# A Minibinder Against a BD-FAE-like Domain

A phenylalanine, its aromatic ring anchored on a β-strand, is the landmark of this site on the target, a bacterial BD-FAE-like domain-containing protein. Around it lie helices, further strands and an aspartate-rich loop.

Target sequence: MQFVRARAAEFGIDPERIGMIGDSAGGHLSALVALAGDEPLYSSEYRSDPNATVSSKVKAVVGFYGVYDMMAQSQHDLVARPRDNIAEKFLGTAPHTNRQVFFEASPISYAIVSRNSTRFLLIHGTDDDIVDPPTQSLAFLNALTQAGFFVRRLIIPGAGHFFVTDPVDDTSFGGFAGPRVLRFLADVL

Starting binder: RPFFLATDGYIFRLGPPRPDDPSADPNDLRVTIIRDGEIFAAVVIRRDGEVDFLERPSDVRTIDELLASLSPSARAILRLLIYFFRRR

Modelled complex:
């Protein structure tokens, strides 16, 4: 995001009207950039940059079945995916070896009052067996709400994990979600 | 006022057509797609759902070819914009 803000004049980009959209791992990254993009851990490589004081936060995030709590994802993976732990593969370690990295990599860890500058729309299908709706999008909604964020959650009955790849029409999950995404962006950007 | 969406290394600039765009109508939607610091494509989505190219990659001739050239998330965004602006 800092490169986008630094190049805003070249493309006529208004840094105050930027949103991010991501699905699955992209939803995780989008939320993490929005909430933790200015953390010393993540922004230390930009400290010598004259634009380092420019906000790296985005105004809006739309997350499609994102991972917002890496610890919860790891626990879900132990039961649901015993030979393919997604959280451990992503982080290259396990919670019993390095619990702190799971905390630091979780957007929910940064859902606090002092970081309330981004508005969220969290979209999740009820039939997602890869990213668990109660422990991910619902838990993140609750944490953001308690910290005073503008956040909405859109649950799509019957949708699985990869529904954004389906064709879009009046009856598809994308056709249901799309107008609501655009309305959210129009309202908050 | 235009706004911007970032996904998968693309930036979408969304706003009304510029005054010097062909057949400019303030009710249409101009979409500029930026990748790697360059304009990848620019289109105008008309209120009737017709899509006119302002800029395009040399190997892209149709909207379906443009959609196929995008990542899945970027493709989904453009499909939703076209669908939303169609008249039914």
């Amino acid at each position: 995001m800092q490169f986008v803000r630094a190049r805003a004049a070249e493309f006529g980009i208004d840094p105050e009207r930027i949103g991010m959209i991501g699905d699955s791992a992209g939803g995780h990254l989008s939320a993490l950039v929005a909430l933790a993009g200015d953390e010393p851990l993540y922004s230390s490589e930009y400290r010598s940059d004259p634009n380092a004081t420019v906000s790296s936060k985005v105004k809006a995030v739309v997350g499609f079945y994102g991972v917002y709590d890496m610890m919860a994802q790891s626990q879900h993976d132990l039961v649901a995916r015993p030979r393919d732990n997604i959280a451990e593969k992503f982080l290259g370690t396990a919670p019993h070896t390095n619990r702190q990295v799971f905390f630091e990599a979780s957007p929910i860890s940064y859902a606090i009052v002092s970081r309330n500058s981004t508005r969220f729309l969290l979209i999740h299908g009820t039939d997602d067996d890869i990213v668990d709706p109660p422990t991910q999008s619902l838990a993140f909604l609750n944490a953001l709400t308690q910290a005073g964020f503008f956040v909405r959650r859109l649950i799509i009955p019957g949708a699985g994990h990869f529904f954004v790849t389906d064709p879009v029409d009046d009856t598809s999950f994308g056709g249901f979600a799309g107008p609501r995404v655009l309305r959210f962006l129009a309202d908050v950007l | 006022r235009p706004f911007f969406l970032a996904t998968d290394g693309y930036i979408f600039r969304l706003g009304p057509p510029r005054p010097d765009d062909p057949s400019a109508d303030p009710n249409d939607l101009r979409v500029t797609i930026i990748r790697d610091g360059e304009i990848f494509a620019a289109v105008v989505i008309r209120r009737d759902g017709e899509v006119d190219f302002l800029e395009r990659p040399s190997d892209v001739r149709t909207i379906d070819e443009l959609l196929a050239s995008l990542s899945p998330s970027a493709r989904a965004i453009l499909r939703l914009l076209i669908y939303f602006f169609r008249r039914r």

All structures and outcomes here are a model's predictions, plausible but never checked by experiment. Each trial made replacements in the baseline, the best binder so far. The first baseline, the 88-residue starting design, could not be placed reliably on the target.

## The strands and second helix

Against the baseline, the Ala6Asp variant lost on predicted affinity. The replacement put a charge on the binder's first strand, but neither version had a dependable pose, so no contact explained the loss.

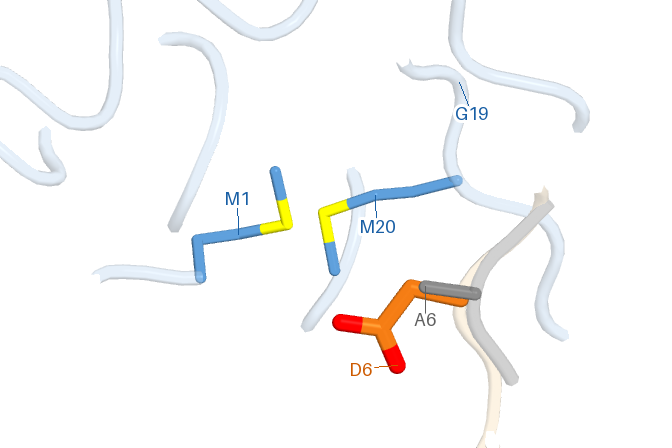
Ala6Asp near target Met1, Gly19 and Met20, with the old side chain gray, the new one orange and target residues blue. Here and below, any dashes link polar atoms that lie close in one sampled model; the text counts only contacts that most of the models share.

Introducing Phe3Tyr+Ile11Met+Ile77Tyr lowered predicted binding. These positions lay on the first strand, second strand and second helix. The pose remained uncertain, and no single replacement could be blamed.

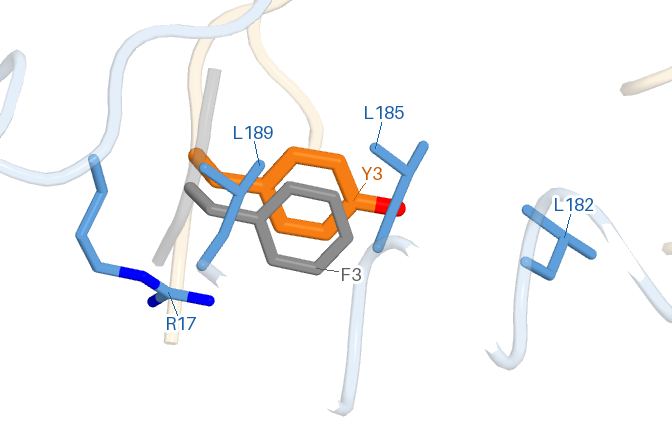
Phe3Tyr beside target Arg17, Leu182, Leu185 and Leu189.

Modelled binding after Phe84Asn improved, and the variant became the baseline. A defined pose emerged, with Asn84 on the second helix resting against target Pro179 and Leu182. The phenyl ring may have been too bulky to let the two helices meet.

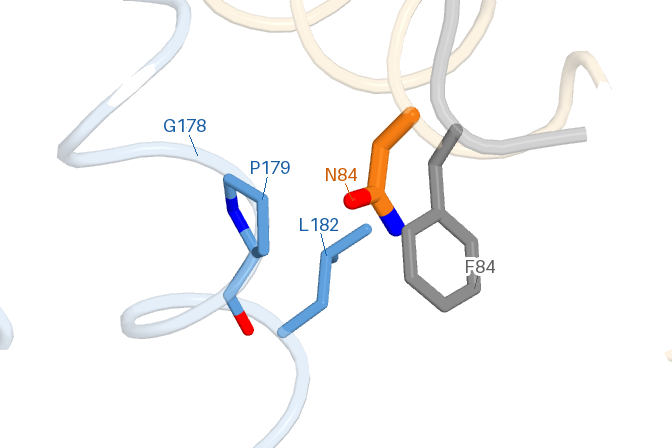
Phe84Asn beside target Gly178, Pro179 and Leu182.

The Ile11Arg+Asn84Val variant fell behind the baseline on predicted affinity. Val84 kept the asparagine's partners and added target Gly178, but Arg11 only grazed target Ile18 and Asn51, whereas Ile11 had packed against target Val4. The pose shifted, and binder Phe4 and Ile34 lost packing. A charge in place of a hydrophobic contact was one possible cause.

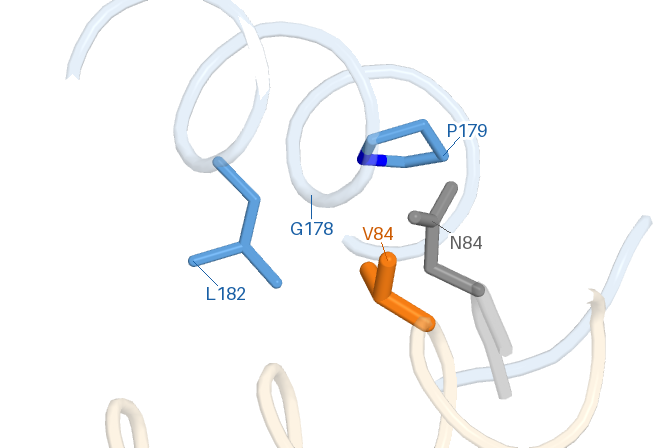
Asn84Val beside target Gly178, Pro179 and Leu182.

Introducing Leu80Met+Tyr83Leu raised predicted binding, and both were kept. On the second helix, Leu80 had touched target Val168 and Gly174, while Met80 reached Phe64, Gly174 and Gly178. Leu83 still lay against target Asp169 and Asp170 but gave up the tyrosine's hydrogen bonds to Asp170. Methionine's flexible reach toward the ring may have outweighed that loss, although the pair was not separated.

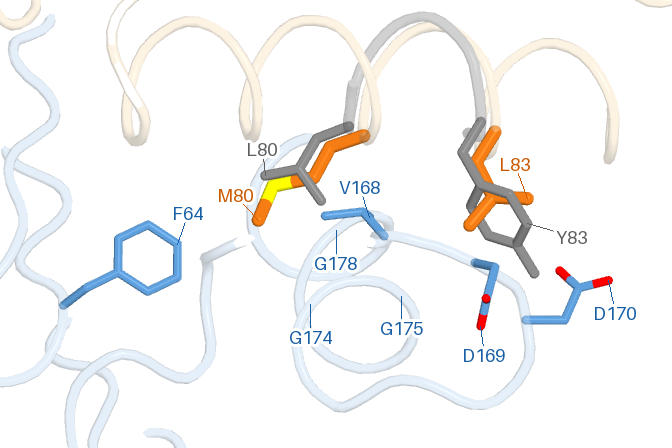
Leu80Met+Tyr83Leu among target Phe64, Val168, Asp169, Asp170, Gly174 and Gly178.

Computed binding after Leu5Phe+Ser73His dropped sharply, and no reliable pose survived. Leu5 had fitted against target Gly19, Ile21 and Leu185, and Ser73, on the second helix, had hydrogen-bonded to target Asp23. Either new ring could have crowded the interface.

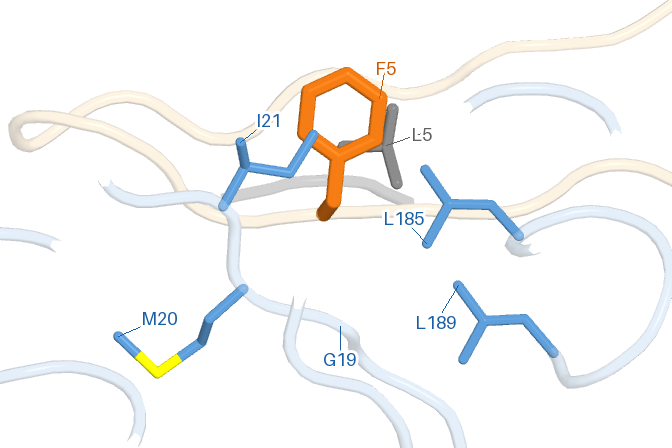
Leu5Phe among target Gly19, Met20, Ile21, Leu185 and Leu189.

Against the baseline, Arg35Phe lost on modelled affinity. Neither side chain at this third-strand position made lasting contact with the target. Binder Leu83 slipped from target Asp170, but the contacts offered no direct explanation.

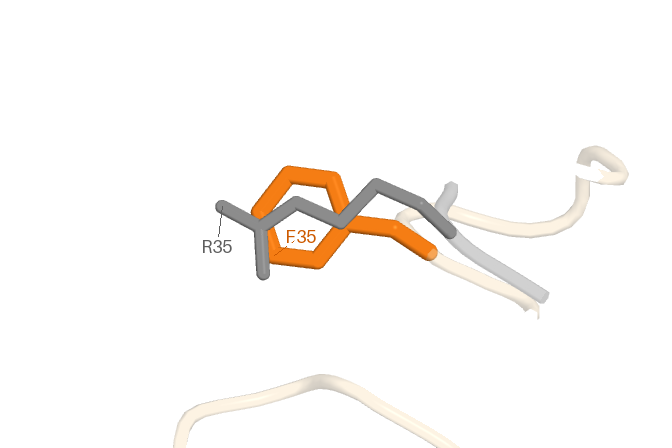
Arg35Phe, with no target residue near enough to draw.

## The glycine-rich patch and the paired strand

Introducing Met80Lys greatly weakened predicted binding and left the pose unresolved. Lysine resembles methionine in length and flexibility but ends in a charge. The surface formed by target Phe64, Gly174 and Gly178 presumably offered too little to compensate for burying it.

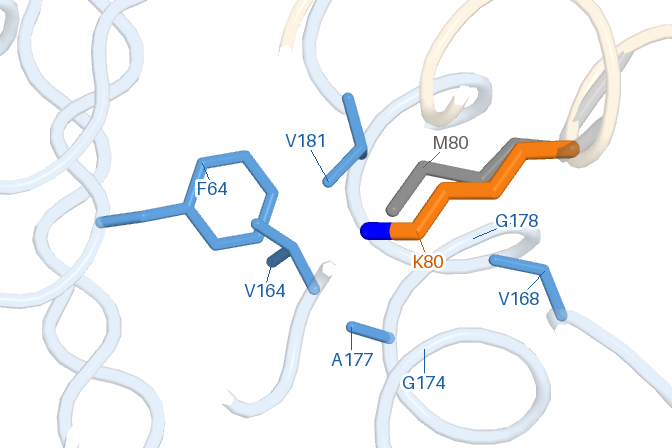
Met80Lys, laid onto the earlier design's pose, among target Phe64, Val164, Val168, Gly174, Ala177, Gly178 and Val181.

Predicted binding after Phe3Tyr+Ala6Ile improved, and the pair entered the baseline. Tyr3 lay against target Arg17, Leu185 and Leu189, as phenylalanine had. Ile6 retained the backbone hydrogen bonds to target Gly19 and Ile21 and added packing against Ile18 and Met20. Isoleucine favors strands, and its extra contacts made it the likelier contributor, though it was not tried alone.

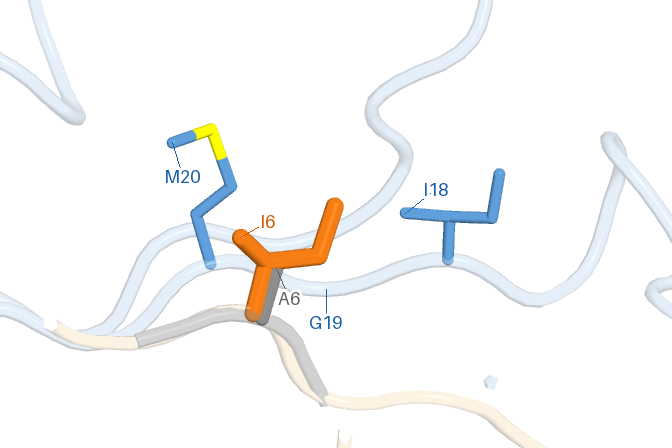
Ala6Ile beside target Ile18, Gly19 and Met20.

The Ile6Met+Arg13Asp+Leu83Ala variant lost heavily on predicted affinity. Met6 kept its predecessor's contacts and added target Met1 and Val4. On the second strand, however, Asp13 lacked the arginine's hydrogen bond to the backbone of target Phe11, and Ala83 held target Val168 but not Asp169. Binder Arg87 also lost its salt bridge with target Asp170, and binder Phe4 lost packing. The damage may have been cumulative.

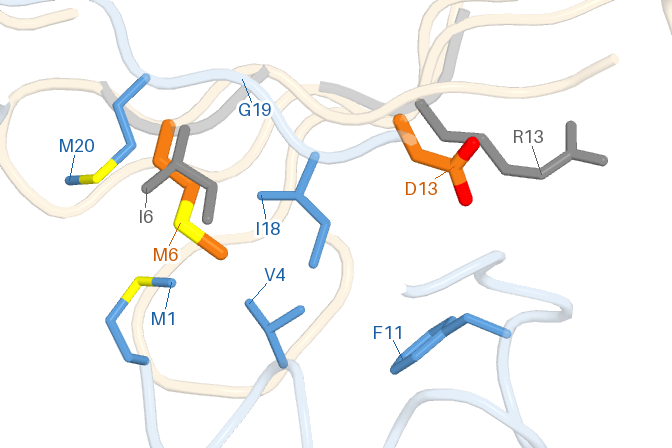
Ile6Met+Arg13Asp near target Met1, Val4, Phe11, Ile18, Gly19 and Met20.

## The acidic loop and the binder's periphery

Introducing Arg1Gly+Arg79Glu strengthened computed binding, and both were carried forward. Gly1 preserved a backbone hydrogen bond to target Arg17 while removing a positive charge from beside it. Glu79, on the second helix, packed against target Val168 as arginine had, and also hydrogen-bonded to its backbone. Binder Arg75 gained a bond to the backbone of target Thr165. Relieved repulsion, the new bonds or both could have been responsible.

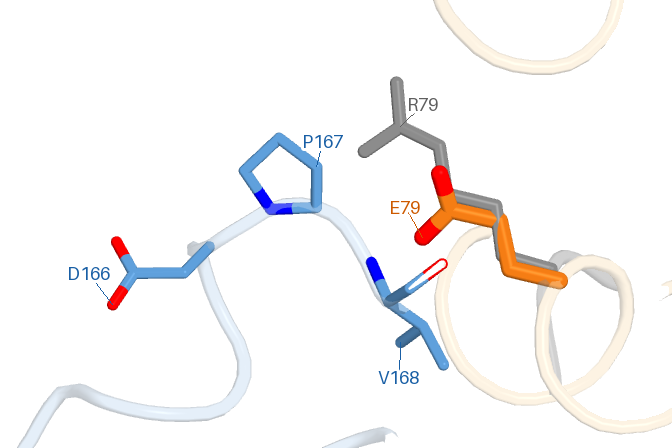
Arg79Glu beside target Asp166, Pro167 and Val168.

Modelled binding after Thr7Val+Ala76Met was essentially unchanged, so the baseline stood. Ala76, on the second helix, had scarcely reached target Val164 and Val168, whereas Met76 packed against both and against Phe64. Val7 stayed against target Ile21 but lacked the threonine's hydrogen bond to its backbone. Gain and loss may have cancelled.

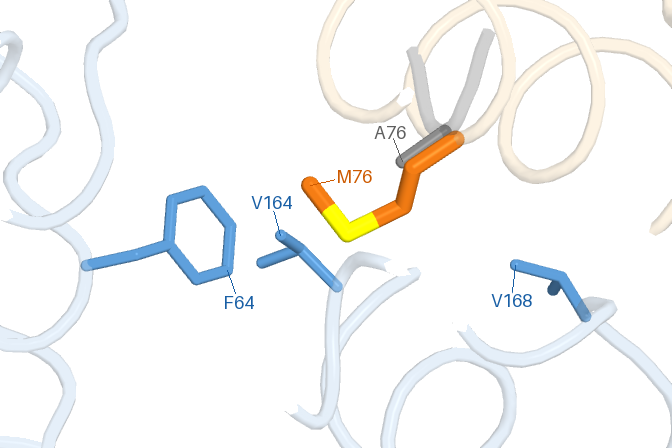
Ala76Met among target Phe64, Val164 and Val168.

The Asn27Gly+Val44Leu variant roughly tied with the baseline on predicted affinity and was not adopted. These loop and fourth-strand positions had no persistent target contact before or after, consistent with their small effect.

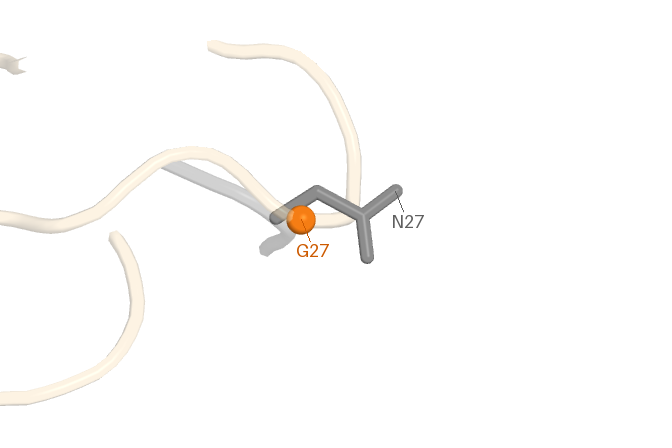
Asn27Gly, with no target residue within drawing range.

## The hydrophobic core and its rim

Introducing Met80Ile lowered predicted binding. Isoleucine kept target Val168 and Gly178 and picked up Leu182, but lost Phe64, Gly174 and Val181. Hydrophobicity alone was apparently insufficient: the shorter, branched chain seemed unable to reach as far as methionine.

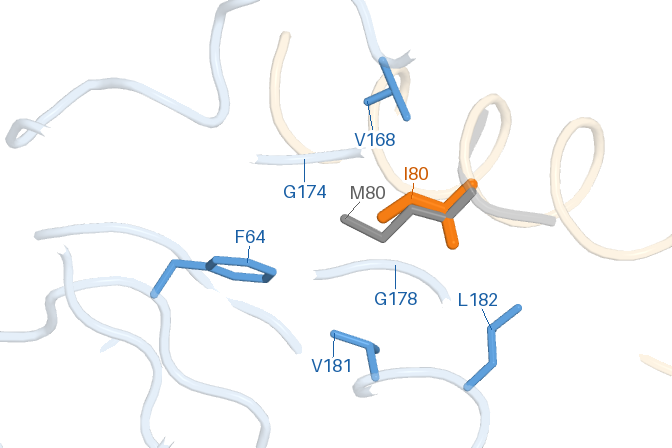
Met80Ile among target Phe64, Val168, Gly174, Gly178, Val181 and Leu182.

Computed binding after Leu5Phe+Ala76Val+Leu83Ile fell steeply. Phe5 touched the same target residues as leucine, Val76 packed against target Val164, and Ile83 added target Val168 and Asp170. Yet binder Ile6 lost its packing against target Ile18 and Met20, suggesting that the neighboring ring had disturbed the strand. Both trials containing Leu5Phe fared very poorly, though neither isolated it.

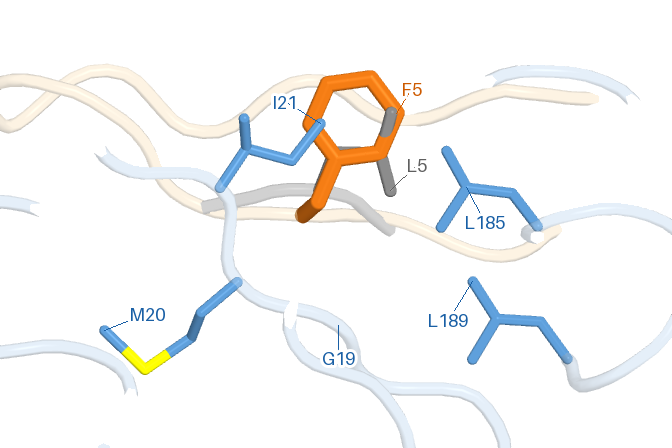
Leu5Phe beside target Gly19, Met20, Ile21, Leu185 and Leu189.

Against the baseline, Thr7Val+Ala76Met+Arg87Asn won on predicted affinity, and all three were retained. Val7 and Met76 repeated their earlier contacts, while Asn87, on the second helix, exchanged the arginine's salt bridge with target Asp170 for a hydrogen bond. Because the other two together had only tied, Arg87Asn made the difference in this background. A short, neutral donor may have fitted the rim better, but the contacts did not establish why.

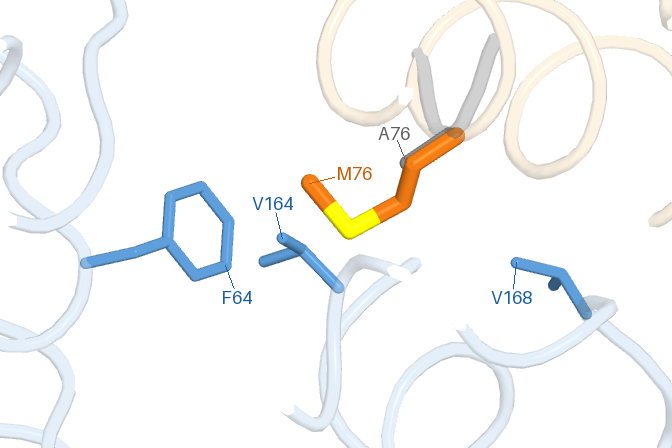
Ala76Met beside target Phe64, Val164 and Val168.

## The assembled interface

That variant was the best overall, with a confidently modelled interface and far better predicted binding than the start.

Final binder: GPYFLIVDGYIFRLGPPRPDDPSADPNDLRVTIIRDGEIFAAVVIRRDGEVDFLERPSDVRTIDELLASLSPSARMILEMLILNFRNR

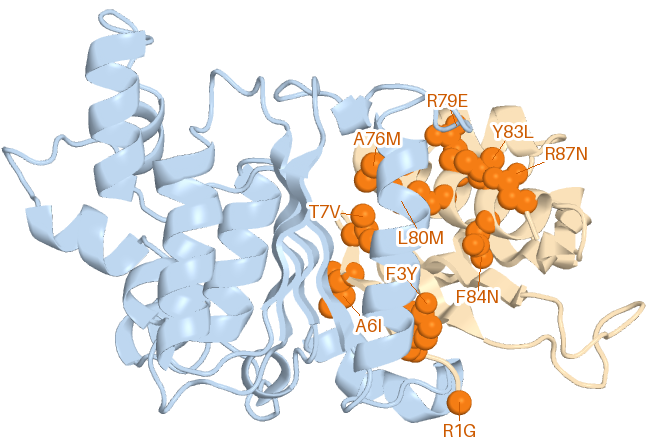
The whole final complex, with the target pale blue, the binder pale orange and side chains that differ from the start as orange spheres.

The predictions favored two main elements. The first was a binder strand paired through the backbones of Phe4 and Ile6 with target Arg17, Gly19 and Ile21. Its preferred side chains were aromatic at positions 3 and 4, leucine at 5 and isoleucine at 6, with glycine at position 1 beside target Arg17.

The second was a helix presenting a long, flexible, uncharged side chain at position 80 to target Gly174, Ala177, Gly178 and Val181. Methionine served best there, and a second methionine at 76 covered target Phe64. Polar binder residues lined the rim: Ser73 met target Asp23, Arg75 and Glu79 bonded to the backbone from target Val164 to Val168, and Asn87 met target Asp170. Leu83 lay along the acidic loop, and the compact Asn84 sat against target Leu182.

On their own, lysine or isoleucine at 80, phenylalanine at 84 or 35, and aspartate at 6 were disfavored. With less certainty, since they came only in combinations, the predictions also argued against rings at 5 and 73, arginine at 11 and aspartate at 13.